# Fitting a nanobody to a helical face of a Methylocystaceae aldolase

This site poses a problem of mixed chemistry. Methionines and aromatic rings, which offer surface to bury, lie beside histidine, arginine and acidic side chains, which need polar partners or water. A binder has to cover the first kind without stranding the second. The target is an aldolase from Methylocystaceae, possibly just one domain of it, and the binder is a 117-residue nanobody. All structures and outcomes here are computational predictions for the interface, not measurements.

Target sequence: MFETRERAEEAKYVHQRDVAFHVRALRDRMFGRWAARLMGMRNEAVEHYARYLAVSDIDGDDGQLIMVVRENLADFGVVGHRASEGRLRRKLERFHDIARTHLGATP

Starting nanobody: QVQLAESGGGLVQPGGSLRLSCSASGGIEDIKYVGWYRQAPGKQRELVASIIEGYREYTNYADSVKGRFTISRDNVEKRVYLEMNNLKPEDTAVYYCNAVYQTTEYWGQGTQVTVSS

The two are predicted to dock like this:
Amino acid sequence: MFETRERAEEAKYVHQRDVAFHVRALRDRMFGRWAARLMGMRNEAVEHYARYLAVSDIDGDDGQLIMVVRENLADFGVVGHRASEGRLRRKLERFHDIARTHLGATP
Amino acid sequence: QVQLAESGGGLVQPGGSLRLSCSASGGIEDIKYVGWYRQAPGKQRELVASIIEGYREYTNYADSVKGRFTISRDNVEKRVYLEMNNLKPEDTAVYYCNAVYQTTEYWGQGTQVTVSS
């Protein structure tokens, strides 16, 4: 009884961790595509930037991710309210919610 | 405005090498995204290689050119190079430099690369 319940809880934990990882990866790709289009990228360049951003998010530090994107936006001339930390954080949160819903994840 | 210029194209035999160069006019200081695209007659334009400069450099290659082509950047001269080695007839195309600067996309006029026996 304990062993069967323990195995079920371990399987649930592993599944939830895997979903969270995939949610973050999808979120980062959506966020990267959105930012790339603001920078003026088109077509394959958008996917190139999205992959770059996703591989840069090694430890899941959203503050660092936002800082990188904000620096990239500034390098491409996107500044002011369009590139504010607050706007980027809200956009990242929105993409997180979208990714979670798409992949069937629960809060 | 940014004007892009490609150079280094030409006629070469299979197995040969060429080095393409992309430069920008207009006095821009930084171009953070540069890509090389190619288009053969009757085919869609495809990305060959691209480079993004940030706190670290990131490159991407089409599978068909991996291990044969190398993209690189010289920030002092504001040039991006495409080293093309072990060229094959299927690499024959017009090669275009592409850049994104201040939210605007720019294209060069293209340089012809022909690989023929």
């Amino acid at each position: 009884m304990f062993e069967t319940r323990e195995r079920a809880e371990e399987a649930k934990y592993v599944h939830q961790r895997d979903v969270a990882f995939h949610v973050r990866a999808l979120r980062d790709r959506m966020f990267g595509r959105w930012a790339a289009r603001l920078m003026g990228m088109r077509n394959e360049a958008v996917e190139h930037y999205a992959r770059y951003l996703a591989v840069s998010d090694i430890d899941g530090d959203d503050g660092q991710l936002i800082m990188v994107v904000r620096e990239n936006l500034a390098d491409f001339g996107v500044v002011g309210h369009r590139a504010s930390e607050g706007r980027l954080r809200r956009k990242l949160e929105r993409f997180h919610d979208i990714a979670r819903t798409h992949l069937g994840a629960t809060p | 405005q940014v004007q892009l210029a490609e150079s280094g194209g030409g006629l070469v035999q299979p197995g040969g090498s060429l080095r393409l160069s992309c430069s920008a006019s207009g006095g821009i200081e930084d171009i953070k995204y540069v890509g090389w695209y190619r288009q053969a007659p009757g085919k869609q334009r495809e990305l060959v290689a691209s480079i993004i400069e940030g706190y670290r450099e990131y490159t991407n290659y089409a599978d068909s050119v991996k291990g044969r082509f190398t993209i690189s950047r010289d920030n002092v001269e504001k040039r991006v190079y495409l080293e093309m080695n072990n060229l094959k007839p299927e690499d024959t195309a017009v090669y275009y430099c592409n850049a994104v600067y201040q939210t605007t996309e720019y294209w060069g006029q293209g340089t012809q690369v022909t690989v023929s026996s």

Numbering runs sequentially along each chain, with no antibody scheme, and mutations always refer to the binder. At the start, CDR2 and nearby framework residues lie along the target helix carrying E44, H48, R51 and Y52. CDR1 and CDR3 meet the target's M39–M41 stretch and F76. The starting design is the first lead, and each variant is made from the current lead and compared with it.

## 1. T103H

T103H, in CDR3, is predicted to bind more weakly. The threonine touches target M39 and makes backbone hydrogen bonds with M39 and F76. Histidine reaches further, to target G77 and V78, but the bond with M39 is missing in this model. The extra reach brings no net benefit, and T103 stays.

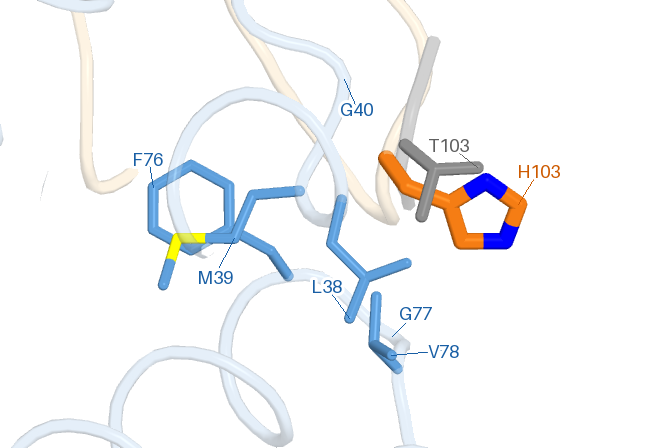
T103H near target M39, F76, G77 and V78, with the old side chain in gray, the new one in orange and target residues in blue. Here and below, any dashes link polar atoms that lie close in one sampled model; the discussion ignores those that don't recur across predictions.

## 2. Y33I/I51T

Pairing Y33I in CDR1 with I51T in CDR2 is expected to reduce affinity sharply, and the complex cannot be modelled reliably. The binder's Y33 spans target M41, A45, H48 and F76, whereas I51 only grazes H48. Losing the broad ring is the likelier cause, though the pair leaves that unproven.

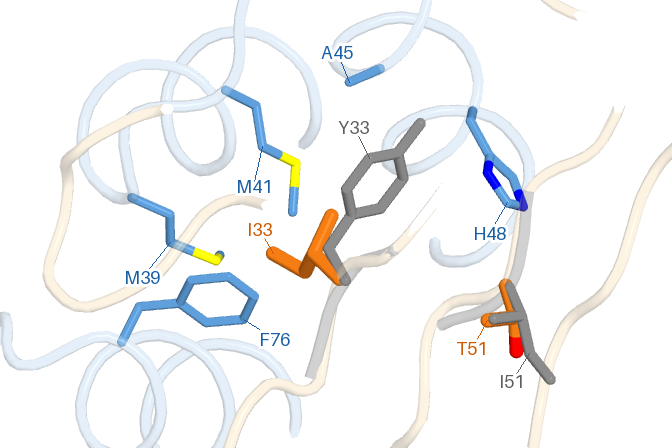
Y33I/I51T laid onto the lead's pose, beside target M41, A45, H48 and F76.

## 3. S50A

S50A, in CDR2, is computed to be strongly unfavorable, with no trustworthy binding geometry. The serine sits against target H48 and hydrogen-bonds to it. Alanine removes only the hydroxyl, which suggests that this small polar group helps locate the nanobody on the helix.

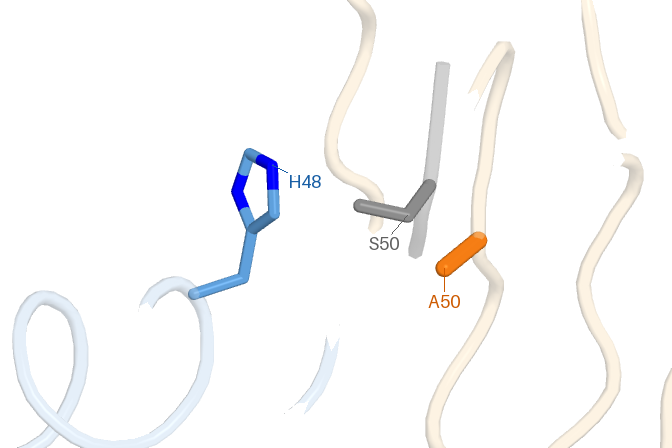
S50A beside target H48.

## 4. V100S

Predicted binding is greatly reduced by V100S in CDR3, and the placement of the binder becomes uncertain. Valine rests against target G40, M41 and F76, a largely nonpolar patch. Serine probably covers too little of it while bringing a hydroxyl that is costly to bury.

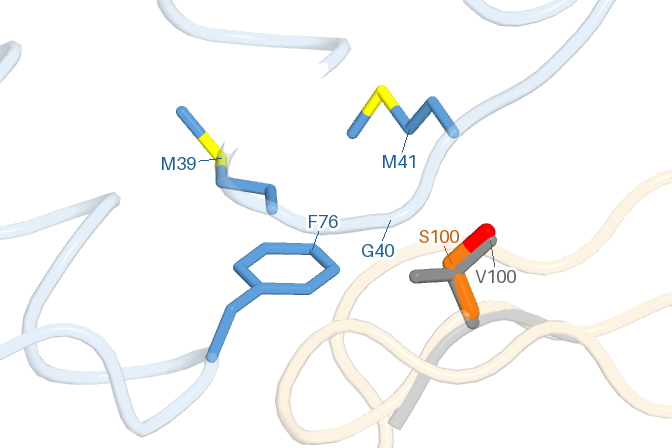
V100S laid onto the lead's pose, near target G40, M41 and F76.

## 5. Y33R/V100A

Y33R/V100A is expected to hurt badly, again without a credible complex. Both original binder residues contact target M41 and F76. Arginine would bring a charge to that greasy surface and alanine would cover less of it, so either could be responsible. The starting design remains the lead.

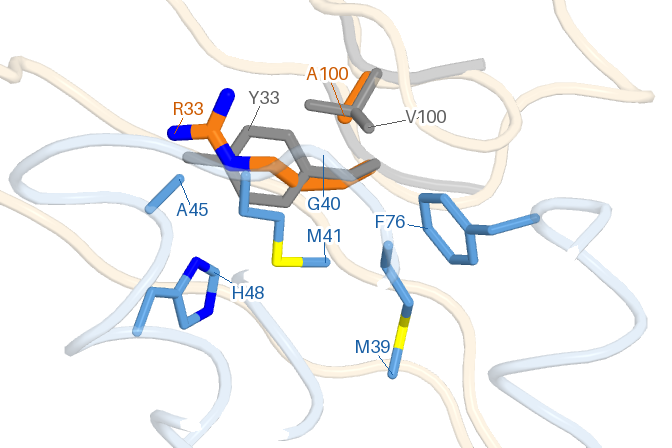
Y33R/V100A laid onto the lead's pose, around target M41, A45, H48 and F76.

## 6. Y55R

With Y55R in CDR2, the nanobody is predicted to bind much more tightly. The tyrosine only brushes target Y52, S56 and V68. Arginine lies against V68 and forms a salt bridge with target E71. Its long chain ending in a positive charge appears well matched to a hydrophobic residue with an acid nearby. This variant becomes the current lead.

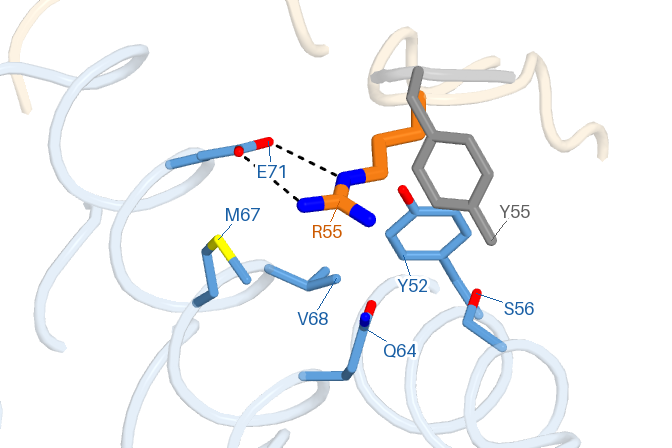
Y55R among target Y52, S56, V68 and E71.

## 7. S50R/T59N

The CDR2 pair S50R/T59N is computed to be highly unfavorable and yields no dependable pose. The binder's S50 hydrogen-bonds to target H48, which T59 scarcely reaches. Arginine may be too long for the serine's place, although a contribution from T59N cannot be excluded.

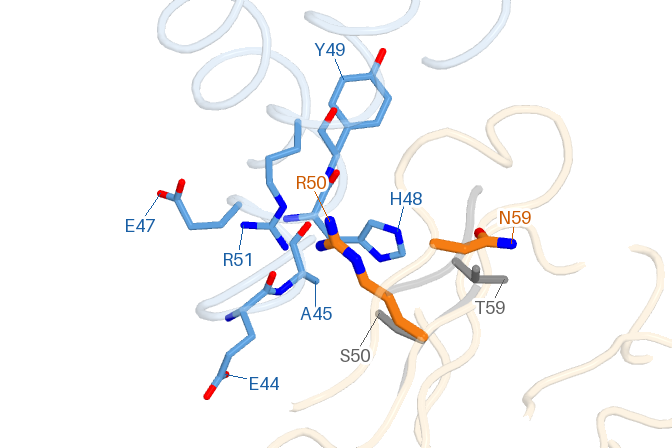
S50R/T59N laid onto the lead's pose, along target E44, H48, Y49 and R51.

## 8. Y33I/R55K

Y33I/R55K is predicted to bind far more weakly, and no convincing complex emerges. It takes the ring away from target M41, A45 and F76 and alters the partner of target E71. Lysine keeps the charge, and Y33I also appears in the poorly scoring variant 2, so suspicion falls on position 33. Lysine alone is untested.

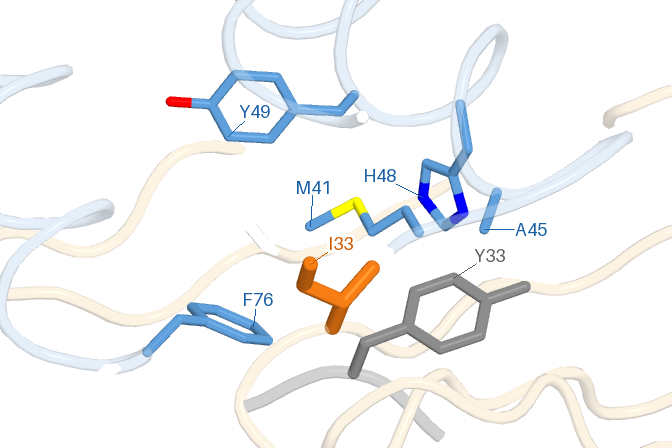
Y33I near target M41, A45, H48 and F76.

## 9. S50D/G54W

S50D/G54W, both in CDR2, is expected to reduce affinity. Aspartate keeps a hydrogen bond to target H48, and tryptophan settles against target Y49, Y52 and N72, where glycine made little or no contact. However, binder I52 leaves target Y49, R55 leaves target V68, and Y58 loses its backbone hydrogen bond to H48. The new contacts seem to come at the neighbors' expense, though neither mutation can be singled out.

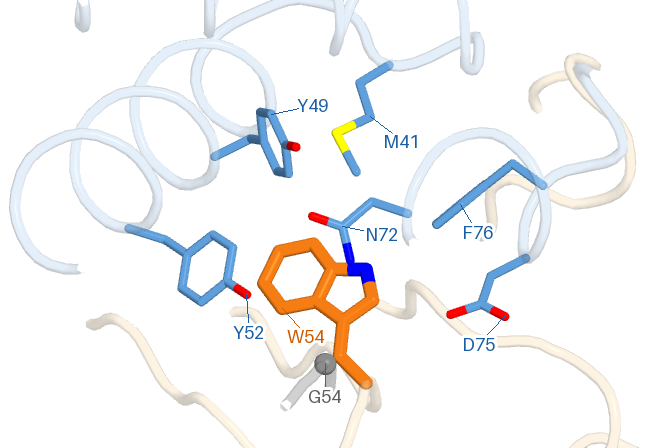
G54W beside target Y49, Y52 and N72.

## 10. Y58Q/T103H

Predicted binding drops steeply with Y58Q in CDR2 and T103H in CDR3. The binder's Y58 lies across target H48, R51 and Y52, with a backbone hydrogen bond to H48; glutamine retains only the Y52 contact. H103 again reaches target G77 and V78, this time keeping the backbone bonds with M39 and F76. T103H alone had a smaller predicted cost, so losing the ring at 58 probably adds to it.

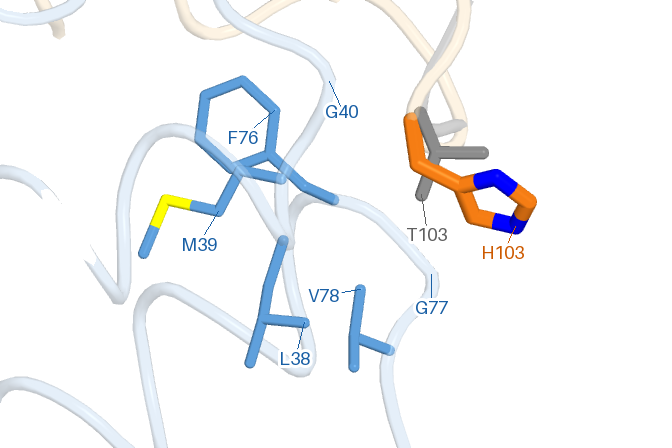
T103H near target M39, F76, G77 and V78.

## 11. Y58F/V100I

Y58F/V100I is expected to enhance affinity. Phenylalanine preserves the tyrosine's contacts with target H48, R51 and Y52, including the backbone hydrogen bond, and adds target V55. Isoleucine meets the same target residues as valine: G40, M41 and F76. Both mutations raise hydrophobicity with little change in shape, which may improve burial, but their shares cannot be separated. Both join R55 in the new lead.

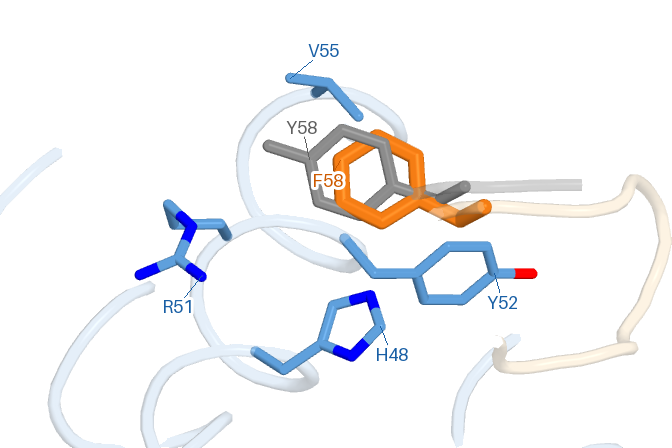
Y58F against target H48, R51, Y52 and V55.

## 12. T103V

T103V leaves predicted binding essentially unchanged. Like threonine in the current lead, valine touches target M39 and makes a backbone hydrogen bond with target F76. The two side chains have similar shapes, so the hydroxyl appears dispensable. The lead keeps T103.

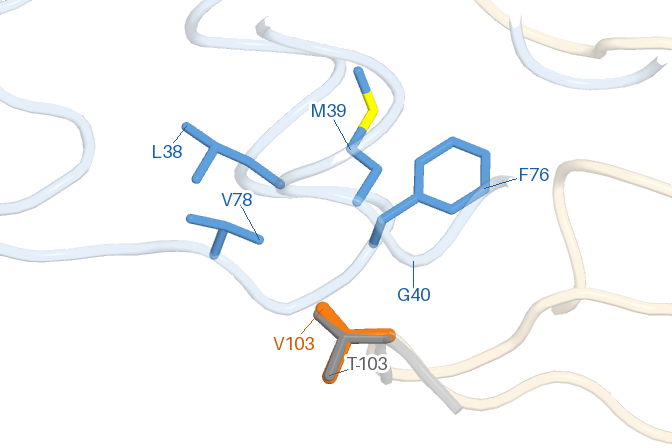
T103V near target M39 and F76.

## 13. Y33V/T103S

A large loss of affinity is predicted for Y33V/T103S, whose pose is unreliable. Valine is unlikely to span target M41, A45 and F76 as the tyrosine does. Serine at 103 could in principle keep the backbone bond with F76, so position 33 is the stronger suspect, though it is not isolated here.

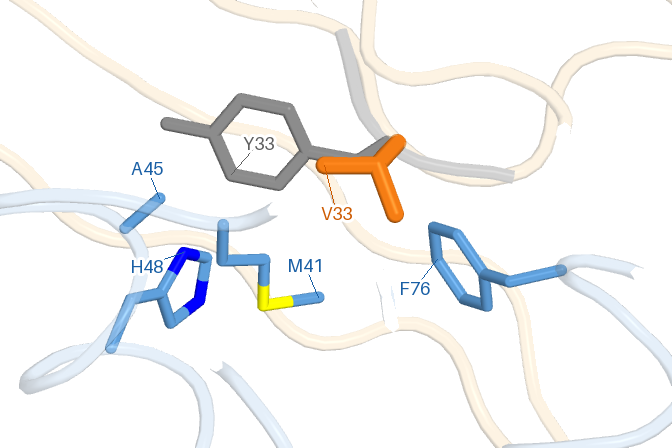
Y33V laid onto the lead's pose, near target M41, A45, H48 and F76.

## 14. E105V

E105V, in CDR3, is expected to hurt considerably. The glutamate has only a glancing contact with target R42. Valine touches target E44, A45 and H48, but the nanobody now sits in a different pose, so these contacts are not additions to the old interface. The glutamate's slight contact does not explain so large an effect.

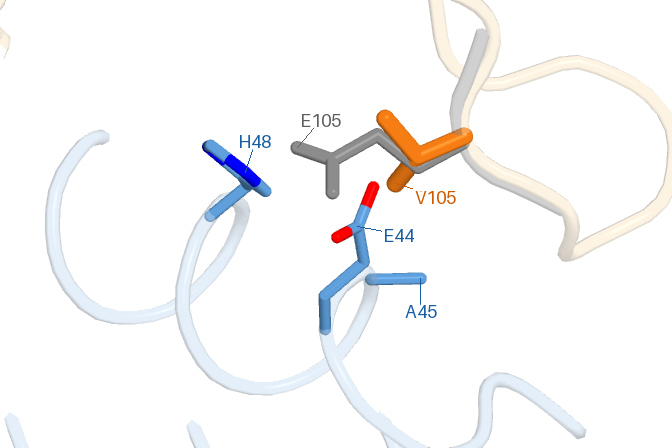
E105V with target E44, A45 and H48, the lead laid onto the variant's pose.

## 15. G54F

G54F is computed to be roughly neutral. Glycine hardly meets target Y52 and N72, while phenylalanine contacts both, along with Y49, D75 and F76. Meanwhile, binder T103 loses its backbone hydrogen bond with F76. Gains and losses may cancel, and as with the tryptophan variant, more contact at 54 does not mean better predicted binding. G54 stays.

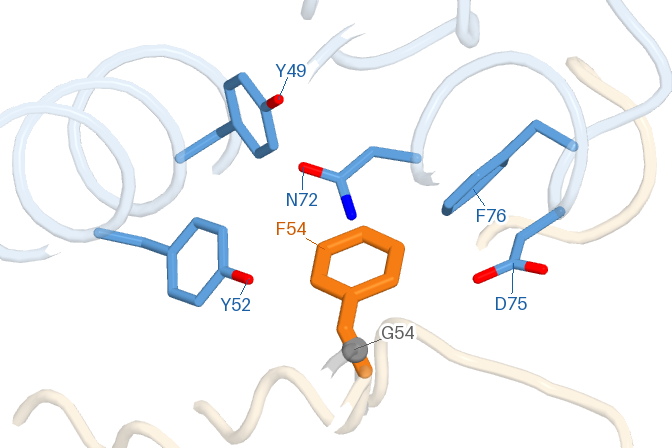
G54F among target Y49, Y52, N72, D75 and F76.

## 16. Y33F/T103F

The variant Y33F/T103F is predicted to bind much more weakly, with its placement left in doubt. Position 33 keeps a ring for target M41, A45 and F76 but loses its hydroxyl, while 103 gains bulk beside target M39. Either could matter, so this pair does not establish that the hydroxyl is needed.

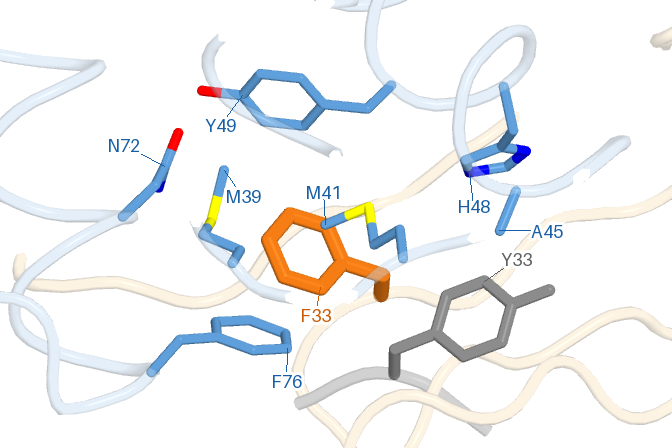
Y33F near target M41, A45, H48 and F76.

## 17. T103A

Predicted binding is about the same with T103A. Alanine still touches target M39 and keeps the backbone hydrogen bond with target F76. Together with the valine result, this suggests that the position works mainly through its backbone and that a small side chain is enough. The lead is unchanged.

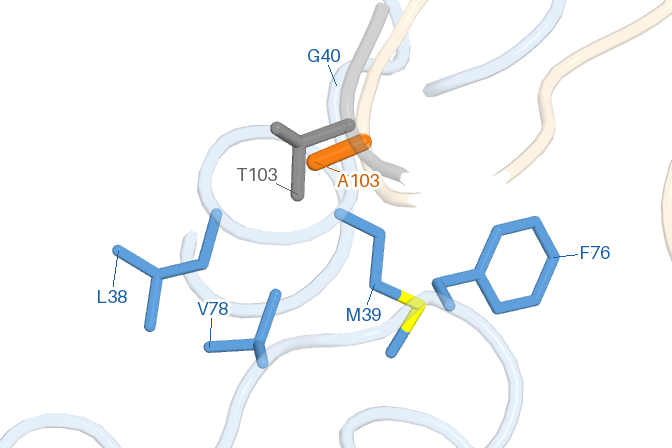
T103A near target M39 and F76.

## 18. Y33P

On its own, Y33P is computed to be very unfavorable. Proline makes no consistent contact where tyrosine met target M41, A45 and F76, and the pose shifts. Binder K32 leaves target F76, F58 loses its backbone bond to target H48, and T103 leaves target M39. Y33 thus appears to steady the wider interface, although proline may also distort the CDR1 backbone.

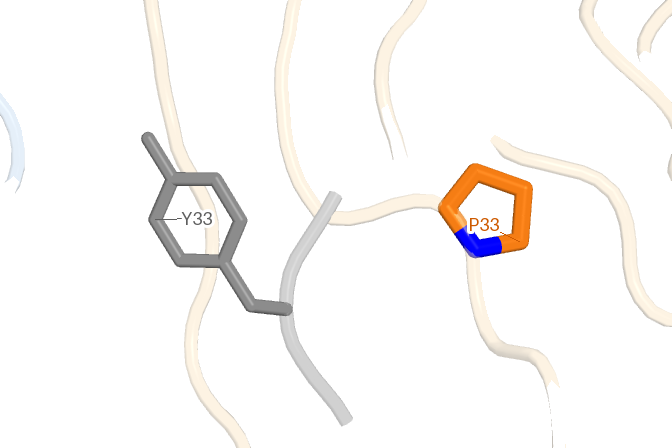
Y33P with the lead laid onto the variant's pose, and no target residue near enough to draw.

## 19. I52F

I52F, in CDR2, is expected to help. Isoleucine contacts target H48 and Y49; phenylalanine keeps these and extends to target M41, Y52, N72 and F76. Binder Y33 also regains contact with H48, while T103 loses its backbone bond with F76. The ring appears to fill an aromatic-rich space between the target's helices well enough to outweigh that loss. It is carried forward.

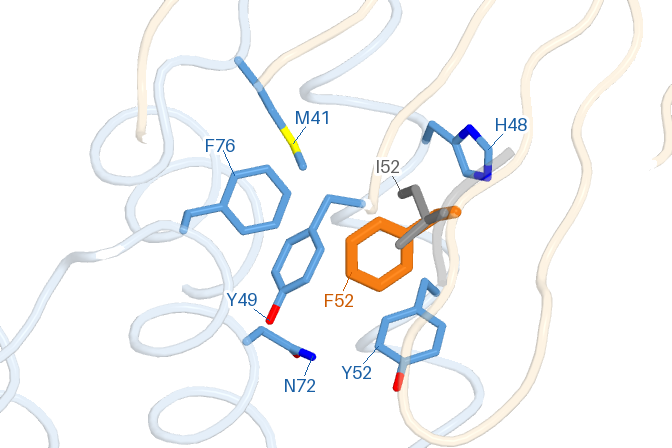
I52F among target M41, H48, Y49, Y52, N72 and F76.

## The resulting design

The best design overall carries I52F/Y55R/Y58F/V100I. It is predicted to bind much more tightly than the starting nanobody, and its interface is modelled with confidence.

Final nanobody: QVQLAESGGGLVQPGGSLRLSCSASGGIEDIKYVGWYRQAPGKQRELVASIFEGRREFTNYADSVKGRFTISRDNVEKRVYLEMNNLKPEDTAVYYCNAIYQTTEYWGQGTQVTVSS

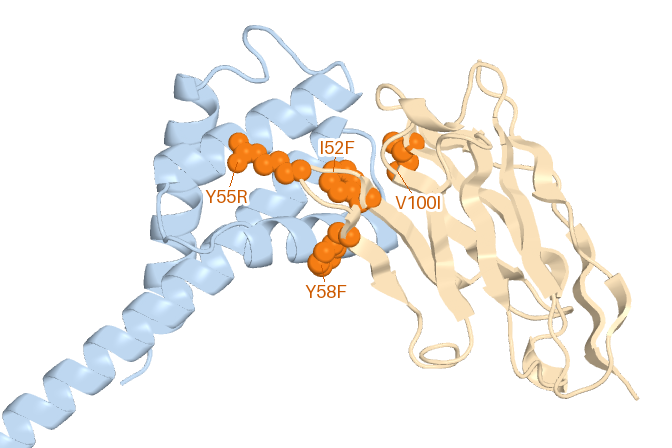
The whole final complex, with the target in pale blue, the binder in pale orange and side chains that differ from the start as orange spheres.

## What this target wants

The predictions favor nonpolar cover for target M41 and F76. Binder position 100 suits a branched hydrophobic residue, valine or isoleucine, and phenylalanine at 52 links this patch to target H48, Y49 and Y52. Tyrosine is best kept at 33: every variant replacing it is predicted to bind far more weakly, though only proline is tested alone. A ring at 58, phenylalanine in the final design, covers target H48, R51 and Y52.

The favored polar contacts are a serine at 50 hydrogen-bonding to target H48 and an arginine at 55 pairing with target E71. Arginine at 55 gives the largest predicted gain of any step. Binder K32, L47 and N60 also contact the target but are never varied, so their preferences are unknown.

Position 103 tolerates threonine, valine or alanine, and the predictions give no reason to put a ring there or at 54. They argue against removing the hydroxyl at 50, putting a small polar residue at 100, or replacing E105 with valine. Added contacts are worth having only when the pose and the main neighboring interactions survive.